How does a binder grip a protein rich in lysine and arginine at a site where much of the surface is greasy? The target here, a eukaryotic KOW domain-containing protein, offers aromatic and aliphatic side chains interspersed with serines and a threonine. A nanobody (VHH) has to cover the nonpolar groups while finding hydrogen-bond partners for the hydroxyls it buries.

The target sequence is: MTKVNQSLHSSRRKSRKAHFSAPSSVRRTIMSAPLSKELREKYNVRSIPIRKDDEVTVVRGSNKGREGKVTSVYRLKYVIHIERVAKEKSNGQSVPIGVHPSKVVITKLKLDKDRENILERIKTGRENAAKKE

The starting nanobody is: QVQLQESGGGVVGPGGSLRLACAFSGRTLSDFDVAWFRQTPGEERDFVAAINMFGGFTSYGDFVEGRFTITRDNAKNTVNLQMNFLKPEDTADYYCAAFDFSGDDGPTIYWGQGTQVTVSS

Predicted structure:
Amino acid sequence: MTKVNQSLHSSRRKSRKAHFSAPSSVRRTIMSAPLSKELREKYNVRSIPIRKDDEVTVVRGSNKGREGKVTSVYRLKYVIHIERVAKEKSNGQSVPIGVHPSKVVITKLKLDKDRENILERIKTGRENAAKKE
Amino acid sequence: QVQLQESGGGVVGPGGSLRLACAFSGRTLSDFDVAWFRQTPGEERDFVAAINMFGGFTSYGDFVEGRFTITRDNAKNTVNLQMNFLKPEDTADYYCAAFDFSGDDGPTIYWGQGTQVTVSS
Repeated sequence: MTKVNQSLHSSRRKSRKAHFSAPSSVRRTIMSAPLSKELREKYNVRSIPIRKDDEVTVVRGSNKGREGKVTSVYRLKYVIHIERVAKEKSNGQSVPIGVHPSKVVITKLKLDKDRENILERIKTGRENAAKKE
Repeated sequence: QVQLQESGGGVVGPGGSLRLACAFSGRTLSDFDVAWFRQTPGEERDFVAAINMFGGFTSYGDFVEGRFTITRDNAKNTVNLQMNFLKPEDTADYYCAAFDFSGDDGPTIYWGQGTQVTVSS
């Protein structure tokens, strides 16, 4: 359940200022995971929005130590599902466990043209942040 | 519990600069993803900028057009928004929000009180 501060004003339909809904770009930023040491050195990037087919290791929480490929990214629920990271119900069914990307480390990136552009954008952003002199 | 306090708002002429800060107390900044939003009277909140808890990924609303920079300062326990080349359209109340995923049920979101930015021609 998301806690949000209350409305600033009265409730006209056109002025739904009382409700906060995180836009997709915020959700994308939140759905980021740190890169492994090797990947950080290779790409000069510390973290990136998680993606299906990235390979990850869980480094926090009750599933620490498990690793696998990301099978699903649920930005609305703020979780990912990871291959073979599941719990068994009493009826024998295997149910995927939702894990927030901040609790994993990416060990292998799924690369394509879009992903390479994102890596370059992140590198440029670090340069801009560093020029506070 | 964590509390967020914005500062750095004020009145500036077009083309000017302001630096907003979101100060965290009660808990360390390193536990949160952080975003800035803005709101003008009669309108919904607009996304301005976000930075993940690791500091490595940022995003900006389309209207920012490279003029703003969000940064984290873990030593001062603040998130800053450097705003350059300000336009009258940037006039709004600016709010920071912190997203806490330590629980099991999705994020708890903490909001600051807001700081007013006015760009007068």

Residues are numbered sequentially along each chain, not by an antibody scheme. All structures and outcomes here are a model's predictions, and none comes from an experiment. Each mutant is built on, and compared with, the best design so far, called the incumbent.

What happens when the starting nanobody takes N52S in CDR2 and P107V in CDR3? The mutant ranks worse. In the starting design, N52 lies against target T29 and S32 and hydrogen bonds to target S47, while P107 rests on target Y78. The model cannot place the mutant with confidence, so its contacts are unknown. Serine may be too short to do the asparagine's job, but either mutation could be responsible.

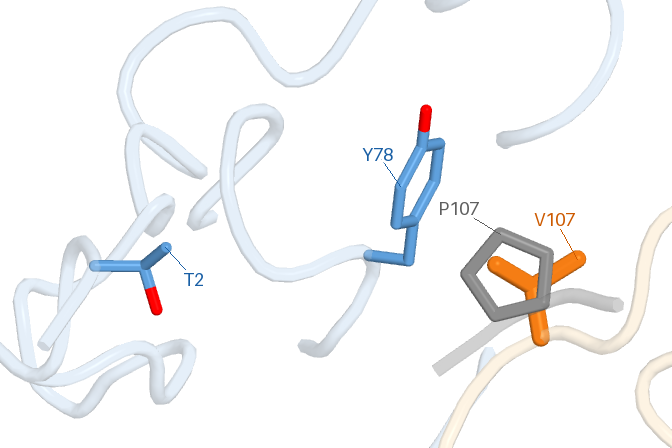
P107V is shown near target T2 and Y78, with the old side chain in gray, the new one in orange and target residues in blue. Here and below, any dashes link polar atoms that lie close in one sampled model; the description keeps to bonds found in a majority of the models.

How does the CDR3 pair F99L and I109W fare? It comes out behind in the prediction, and the starting design stays. Binder F99 covers a nonpolar cluster of target F20, V26 and I30, and binder I109 also meets that F20. No reliable pose emerges for the mutant. Shrinking one side chain while enlarging the other plausibly spoils their shared fit around the target's ring.

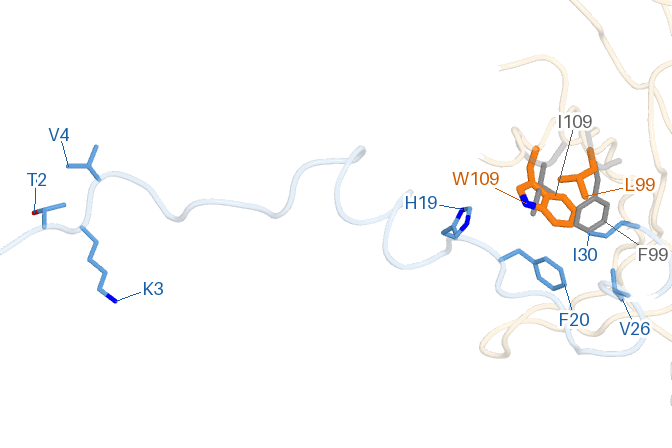
I109W and F99L are shown with target residues including H19, F20, V26 and I30.

What do N52D in CDR2 and F99W in CDR3 do together? The mutant ranks far better and becomes the incumbent. D52 keeps the asparagine's contacts with target T29 and S32 and its hydrogen bond to target S47, and W99 still covers target F20, V26 and I30. The pose shifts, however: framework R45 of the binder reaches target F20, and the backbone of binder G56 hydrogen bonds to target S47. The larger indole may fill the nonpolar patch more fully, and a carboxylate may be a better acceptor on this basic target, but their contributions cannot be separated.

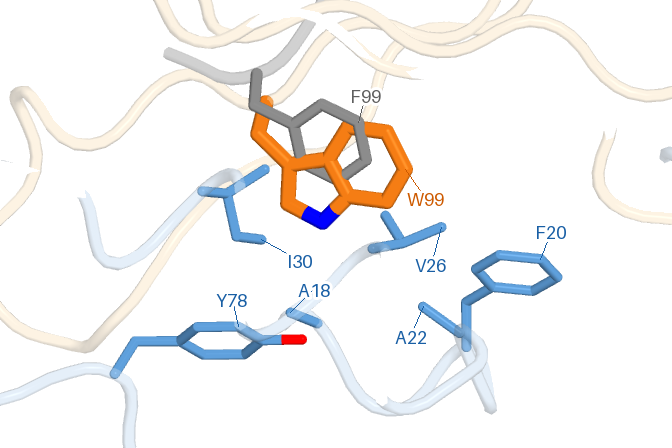
F99W is shown among target A18, F20, A22, V26, I30 and Y78.

Where do S59K in CDR2 and F101Y in CDR3 leave the design? It falls far behind in the prediction. In the incumbent, S59 hydrogen bonds to target T29, and F101 sits against target I30, Y78 and H100. The mutant has no dependable pose. A long, charged lysine is an unlikely substitute for a small hydroxyl, and tyrosine adds a polar group that may lack room or a partner.

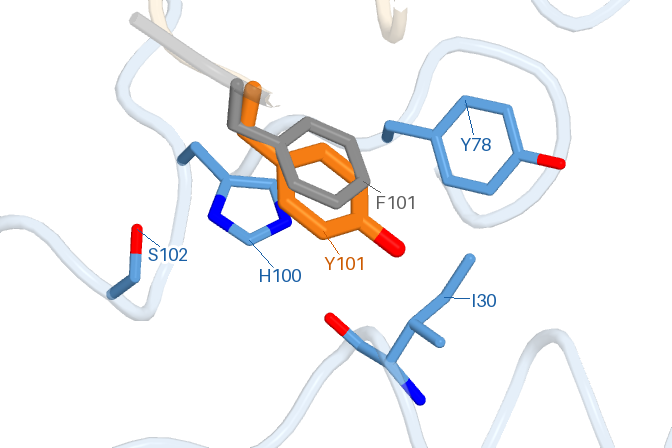
F101Y is laid onto the incumbent's pose beside target I30, Y78, H100 and S102.

What follows from F54T in CDR2 with P107L in CDR3? By the model, this mutant is far less likely to bind. Binder F54 spans target A33, P34, S47 and S102, with a backbone hydrogen bond to target R46, and binder P107 touches target Y78. The model settles on no convincing arrangement afterward. A small, branched threonine probably cannot cover what the phenyl ring does, though losing the proline may also loosen CDR3.

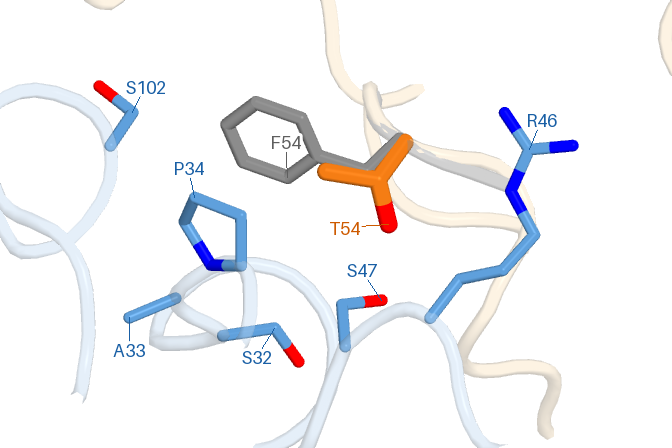
F54T is laid onto the incumbent's pose with target S32, A33, P34, R46, S47 and S102.

How does the model judge G56K in CDR2 and I109L in CDR3? It ranks the pair far worse. The incumbent uses the G56 backbone to hydrogen bond with target S47 and I109 to contact target F20, and the mutant's placement is too uncertain to follow either interaction. Glycine permits backbone angles that other residues resist, and lysine brings positive charge toward a basic surface. That makes G56K the likelier culprit on chemical grounds.

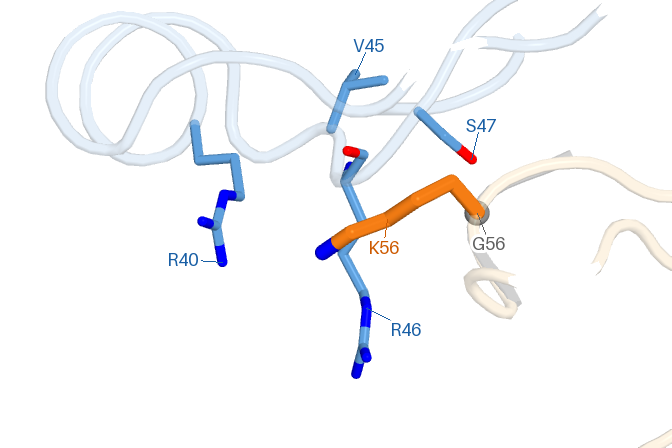
G56K is overlaid on the incumbent's pose near target R40, V45, R46 and S47.

What about D33T in CDR1 with G56P in CDR2? This mutant underperforms in silico. Binder T33 keeps the aspartate's contact with target I30 and adds target T29. Binder P56 now lies against target R46, I122 and R126, but the glycine's backbone hydrogen bond to target S47 is gone. Proline has no amide hydrogen and restricts the backbone, so the added packing may not repay what the loop gives up.

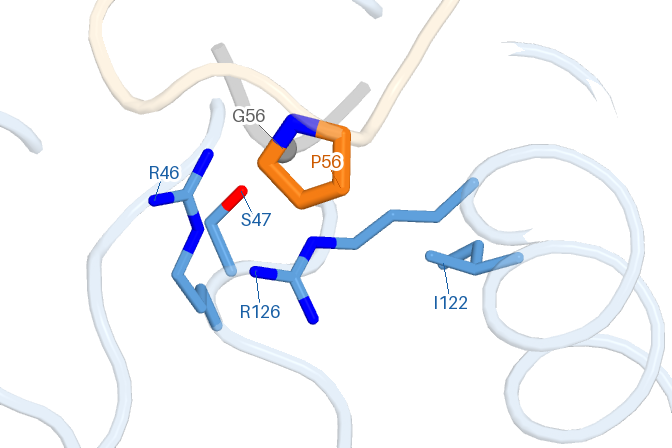
G56P is shown with target R46, S47, I122 and R126.

How do F54L in CDR2 and D105K in CDR3 compare with the incumbent? They come out far behind in the prediction. With no trustworthy pose, only the old contacts offer clues. Leucine remains nonpolar but lacks the flat ring that binder F54 lays across target A33, P34, S47 and S102. Binder D105 has no consistent target contact, yet reversing its charge could still be costly near so basic a protein.

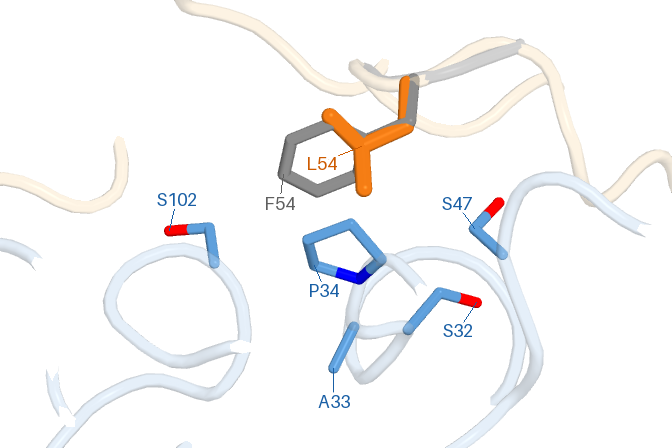
F54L is laid onto the incumbent's pose beside target S32, A33, P34, S47 and S102.

What is the effect of F57Q in CDR2 and W99I in CDR3? The mutant ranks far worse. Binder F57 normally rests on target T29, P49 and I122, and binder W99 on target F20, V26 and I30. Once both rings are replaced, the model finds no clear way to seat the nanobody. A polar glutamine and a smaller isoleucine probably leave both patches poorly covered.

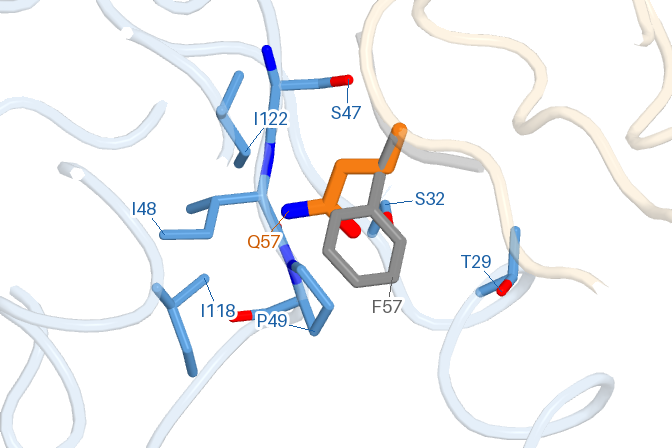
F57Q is overlaid on the incumbent's pose with target residues including T29, P49, I118 and I122.

And T58H in CDR2 with F101Q in CDR3? This pair underperforms by a wide margin in silico. Binder T58 only grazes target T29, whereas binder F101 contacts target I30, Y78 and H100. The mutant's pose is unresolved. Trading the ring for a flexible amide seems the larger loss, although a bulkier histidine could also disturb CDR2.

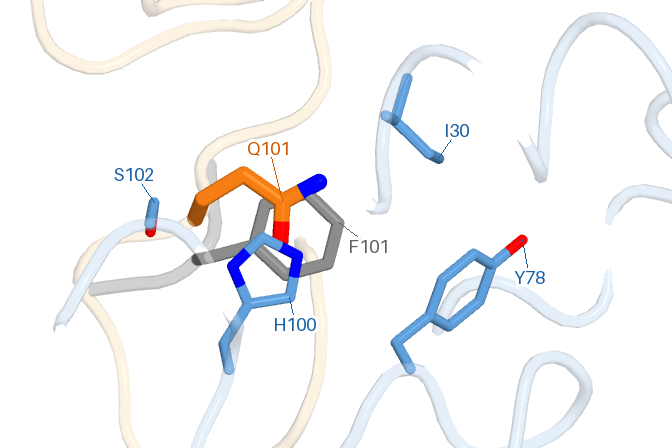
F101Q is laid onto the incumbent's pose near target I30, Y78, H100 and S102.

What happens with the reversion D52N and its CDR2 neighbor M53H? Binding becomes far less likely, by the model. Locally, little changes: N52 retains target T29 and S32 and the hydrogen bond to target S47, and H53 touches target S102 as the methionine does. The pose shifts, though, and binder G56 loses its backbone hydrogen bond to target S47. That bond first appears in the mutant that introduces D52, which suggests that aspartate helps seat the loop, but the histidine may share the blame.

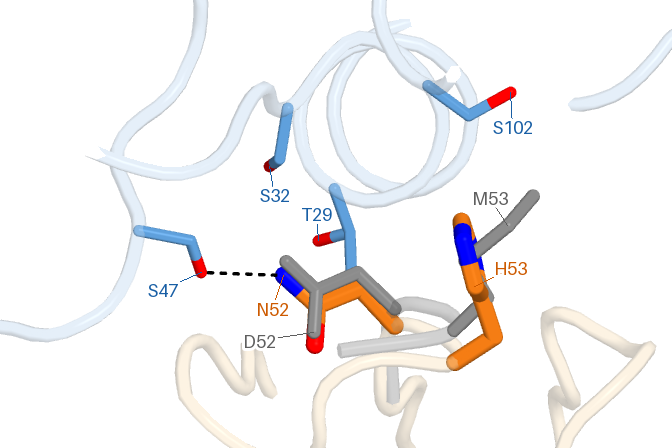
D52N and M53H are shown with target T29, S32, S47 and S102.

How does the reversion W99F fare alongside P107L, both in CDR3? It ranks worse. F99 contacts the same target F20, V26 and I30, and L107 takes over the contact with target Y78, but binder R45 no longer reaches target F20. This fits a benefit from the larger ring without isolating it. Because P107L is compatible with a defined pose here, F54T looks more suspect in the earlier mutant that paired them.

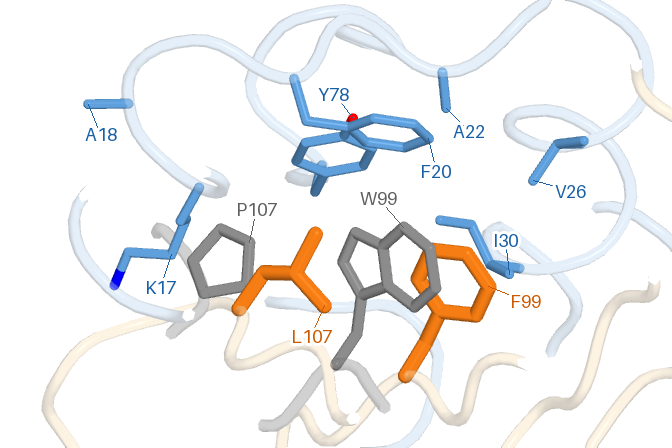
W99F and P107L are shown with target residues including F20, V26, I30 and Y78.

What comes of G103S and I109L in CDR3? The mutant comes out ahead in the prediction, and both mutations are carried forward. Binder S103 only brushes target K103, as the glycine does, and L109 stays on target F20. Elsewhere, binder Y110 gains a contact with target S15, while binder R45 loses target F20. These small exchanges do not clearly explain the gain. Leucine is evidently acceptable at 109, which strengthens the case against its earlier partner, G56K.

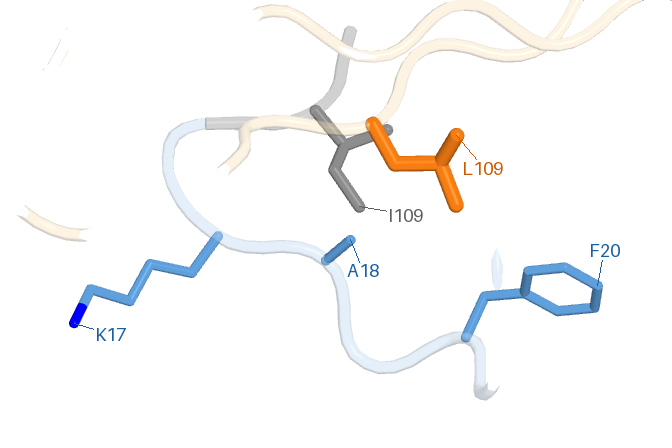
I109L is shown beside target K17, A18 and F20.

Where do P107Y and T108E in CDR3 take the design? This mutant outperforms the incumbent in silico and replaces it. Y107 keeps the contact with target Y78 but lacks the backbone hydrogen bond that P107 makes to target A18 in the previous incumbent. E108 has no steady partner, and the contacts of binder T108 and Y110 with target S15 disappear. The contacts alone therefore do not account for the result. Pairing two aromatic rings may help, as may extra negative charge near a basic target.

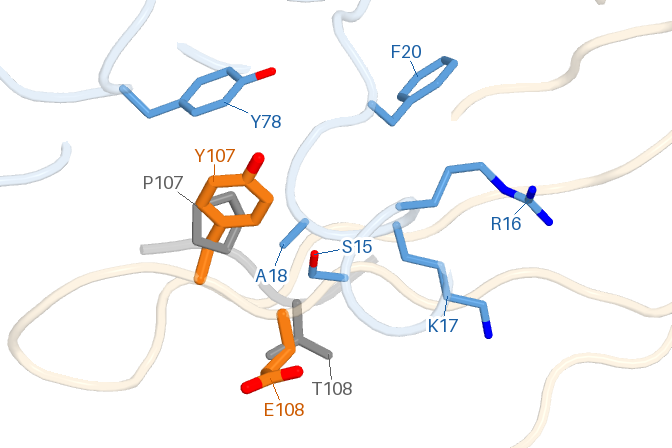
P107Y and T108E are shown with target S15, R16, K17, A18, F20 and Y78.

What does F54L in CDR2 do when paired with L109Y in CDR3? The mutant ranks far worse. The incumbent's F54 covers target A33, P34, S47 and S102, and its L109 meets target F20, but the mutant cannot be positioned reliably. Both mutations echo earlier setbacks, in which position 54 loses its ring or position 109 gains one, so either could contribute.

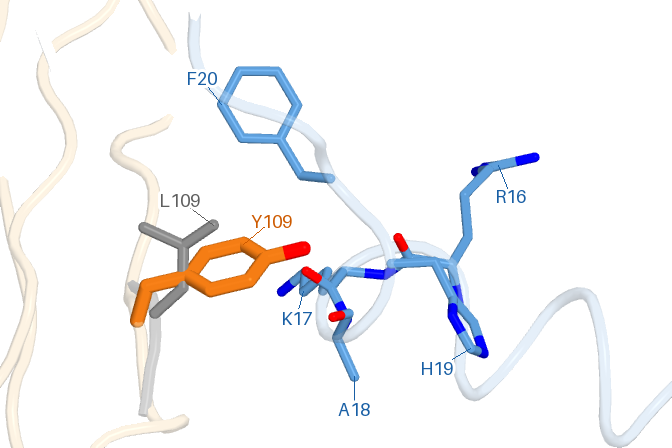
L109Y is laid onto the incumbent's pose near target R16, K17, A18, H19 and F20.

How do M53H and S59Y in CDR2 perform? They land far behind in the prediction, and the incumbent stands. Binder M53 touches target S102, while binder S59 hydrogen bonds to target T29 and the backbone of target S25. The mutant's contacts are too uncertain to read. Since the earlier H53 mutant still has a defined pose, tyrosine is the stronger suspect, perhaps because it is, like lysine, too large for the serine's place.

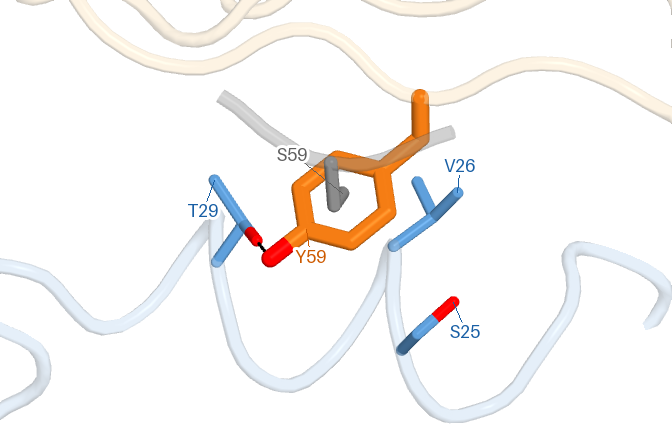
S59Y is shown with target S25, V26 and T29.

The best design overall carries N52D, F99W, G103S, P107Y, T108E and I109L. It ranks far better than the start, and its interface is predicted with confidence.

Its sequence is: QVQLQESGGGVVGPGGSLRLACAFSGRTLSDFDVAWFRQTPGEERDFVAAIDMFGGFTSYGDFVEGRFTITRDNAKNTVNLQMNFLKPEDTADYYCAAWDFSSDDGYELYWGQGTQVTVSS

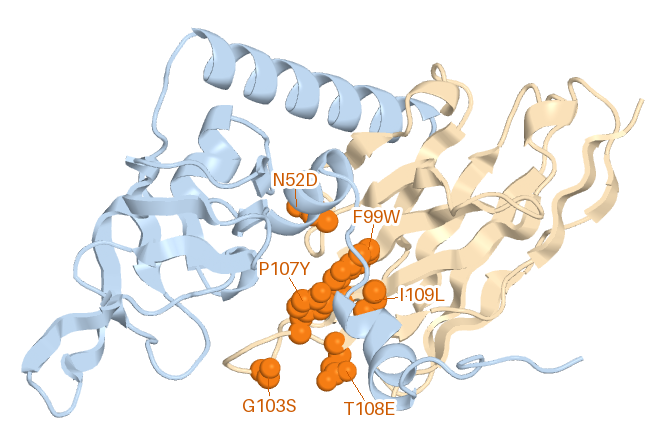
The whole final complex is shown with the target in pale blue, the binder in pale orange and the side chains that differ from the start as orange spheres.

The predictions favor a binder that covers this target's nonpolar patches with aromatic rings, although the paired mutations make each single preference an inference. Binder W99 lies over target F20, V26 and I30, binder F54 over target A33 and P34, and binder F57 over target P49 and I122. Binder F101 and Y107 share target Y78. An aliphatic residue such as leucine suits binder position 109, which joins framework F37 and W111 around target F20.

Between the rings, the predictions favor small residues that hydrogen bond: binder D52 to target S32 and S47, the backbone of binder G56 to target S47, and binder S59 to target S25 and T29. Acidic residues also appear welcome, with binder D104 forming a salt bridge to target K103 and a hydrogen bond to target S62 in the final model. The changes to avoid, by these predictions, are removing the rings at binder positions 54, 57, 99 or 101, placing large side chains at 59 or aromatic ones at 109, replacing the glycine at 56, and adding lysines to the loops that face this already basic protein.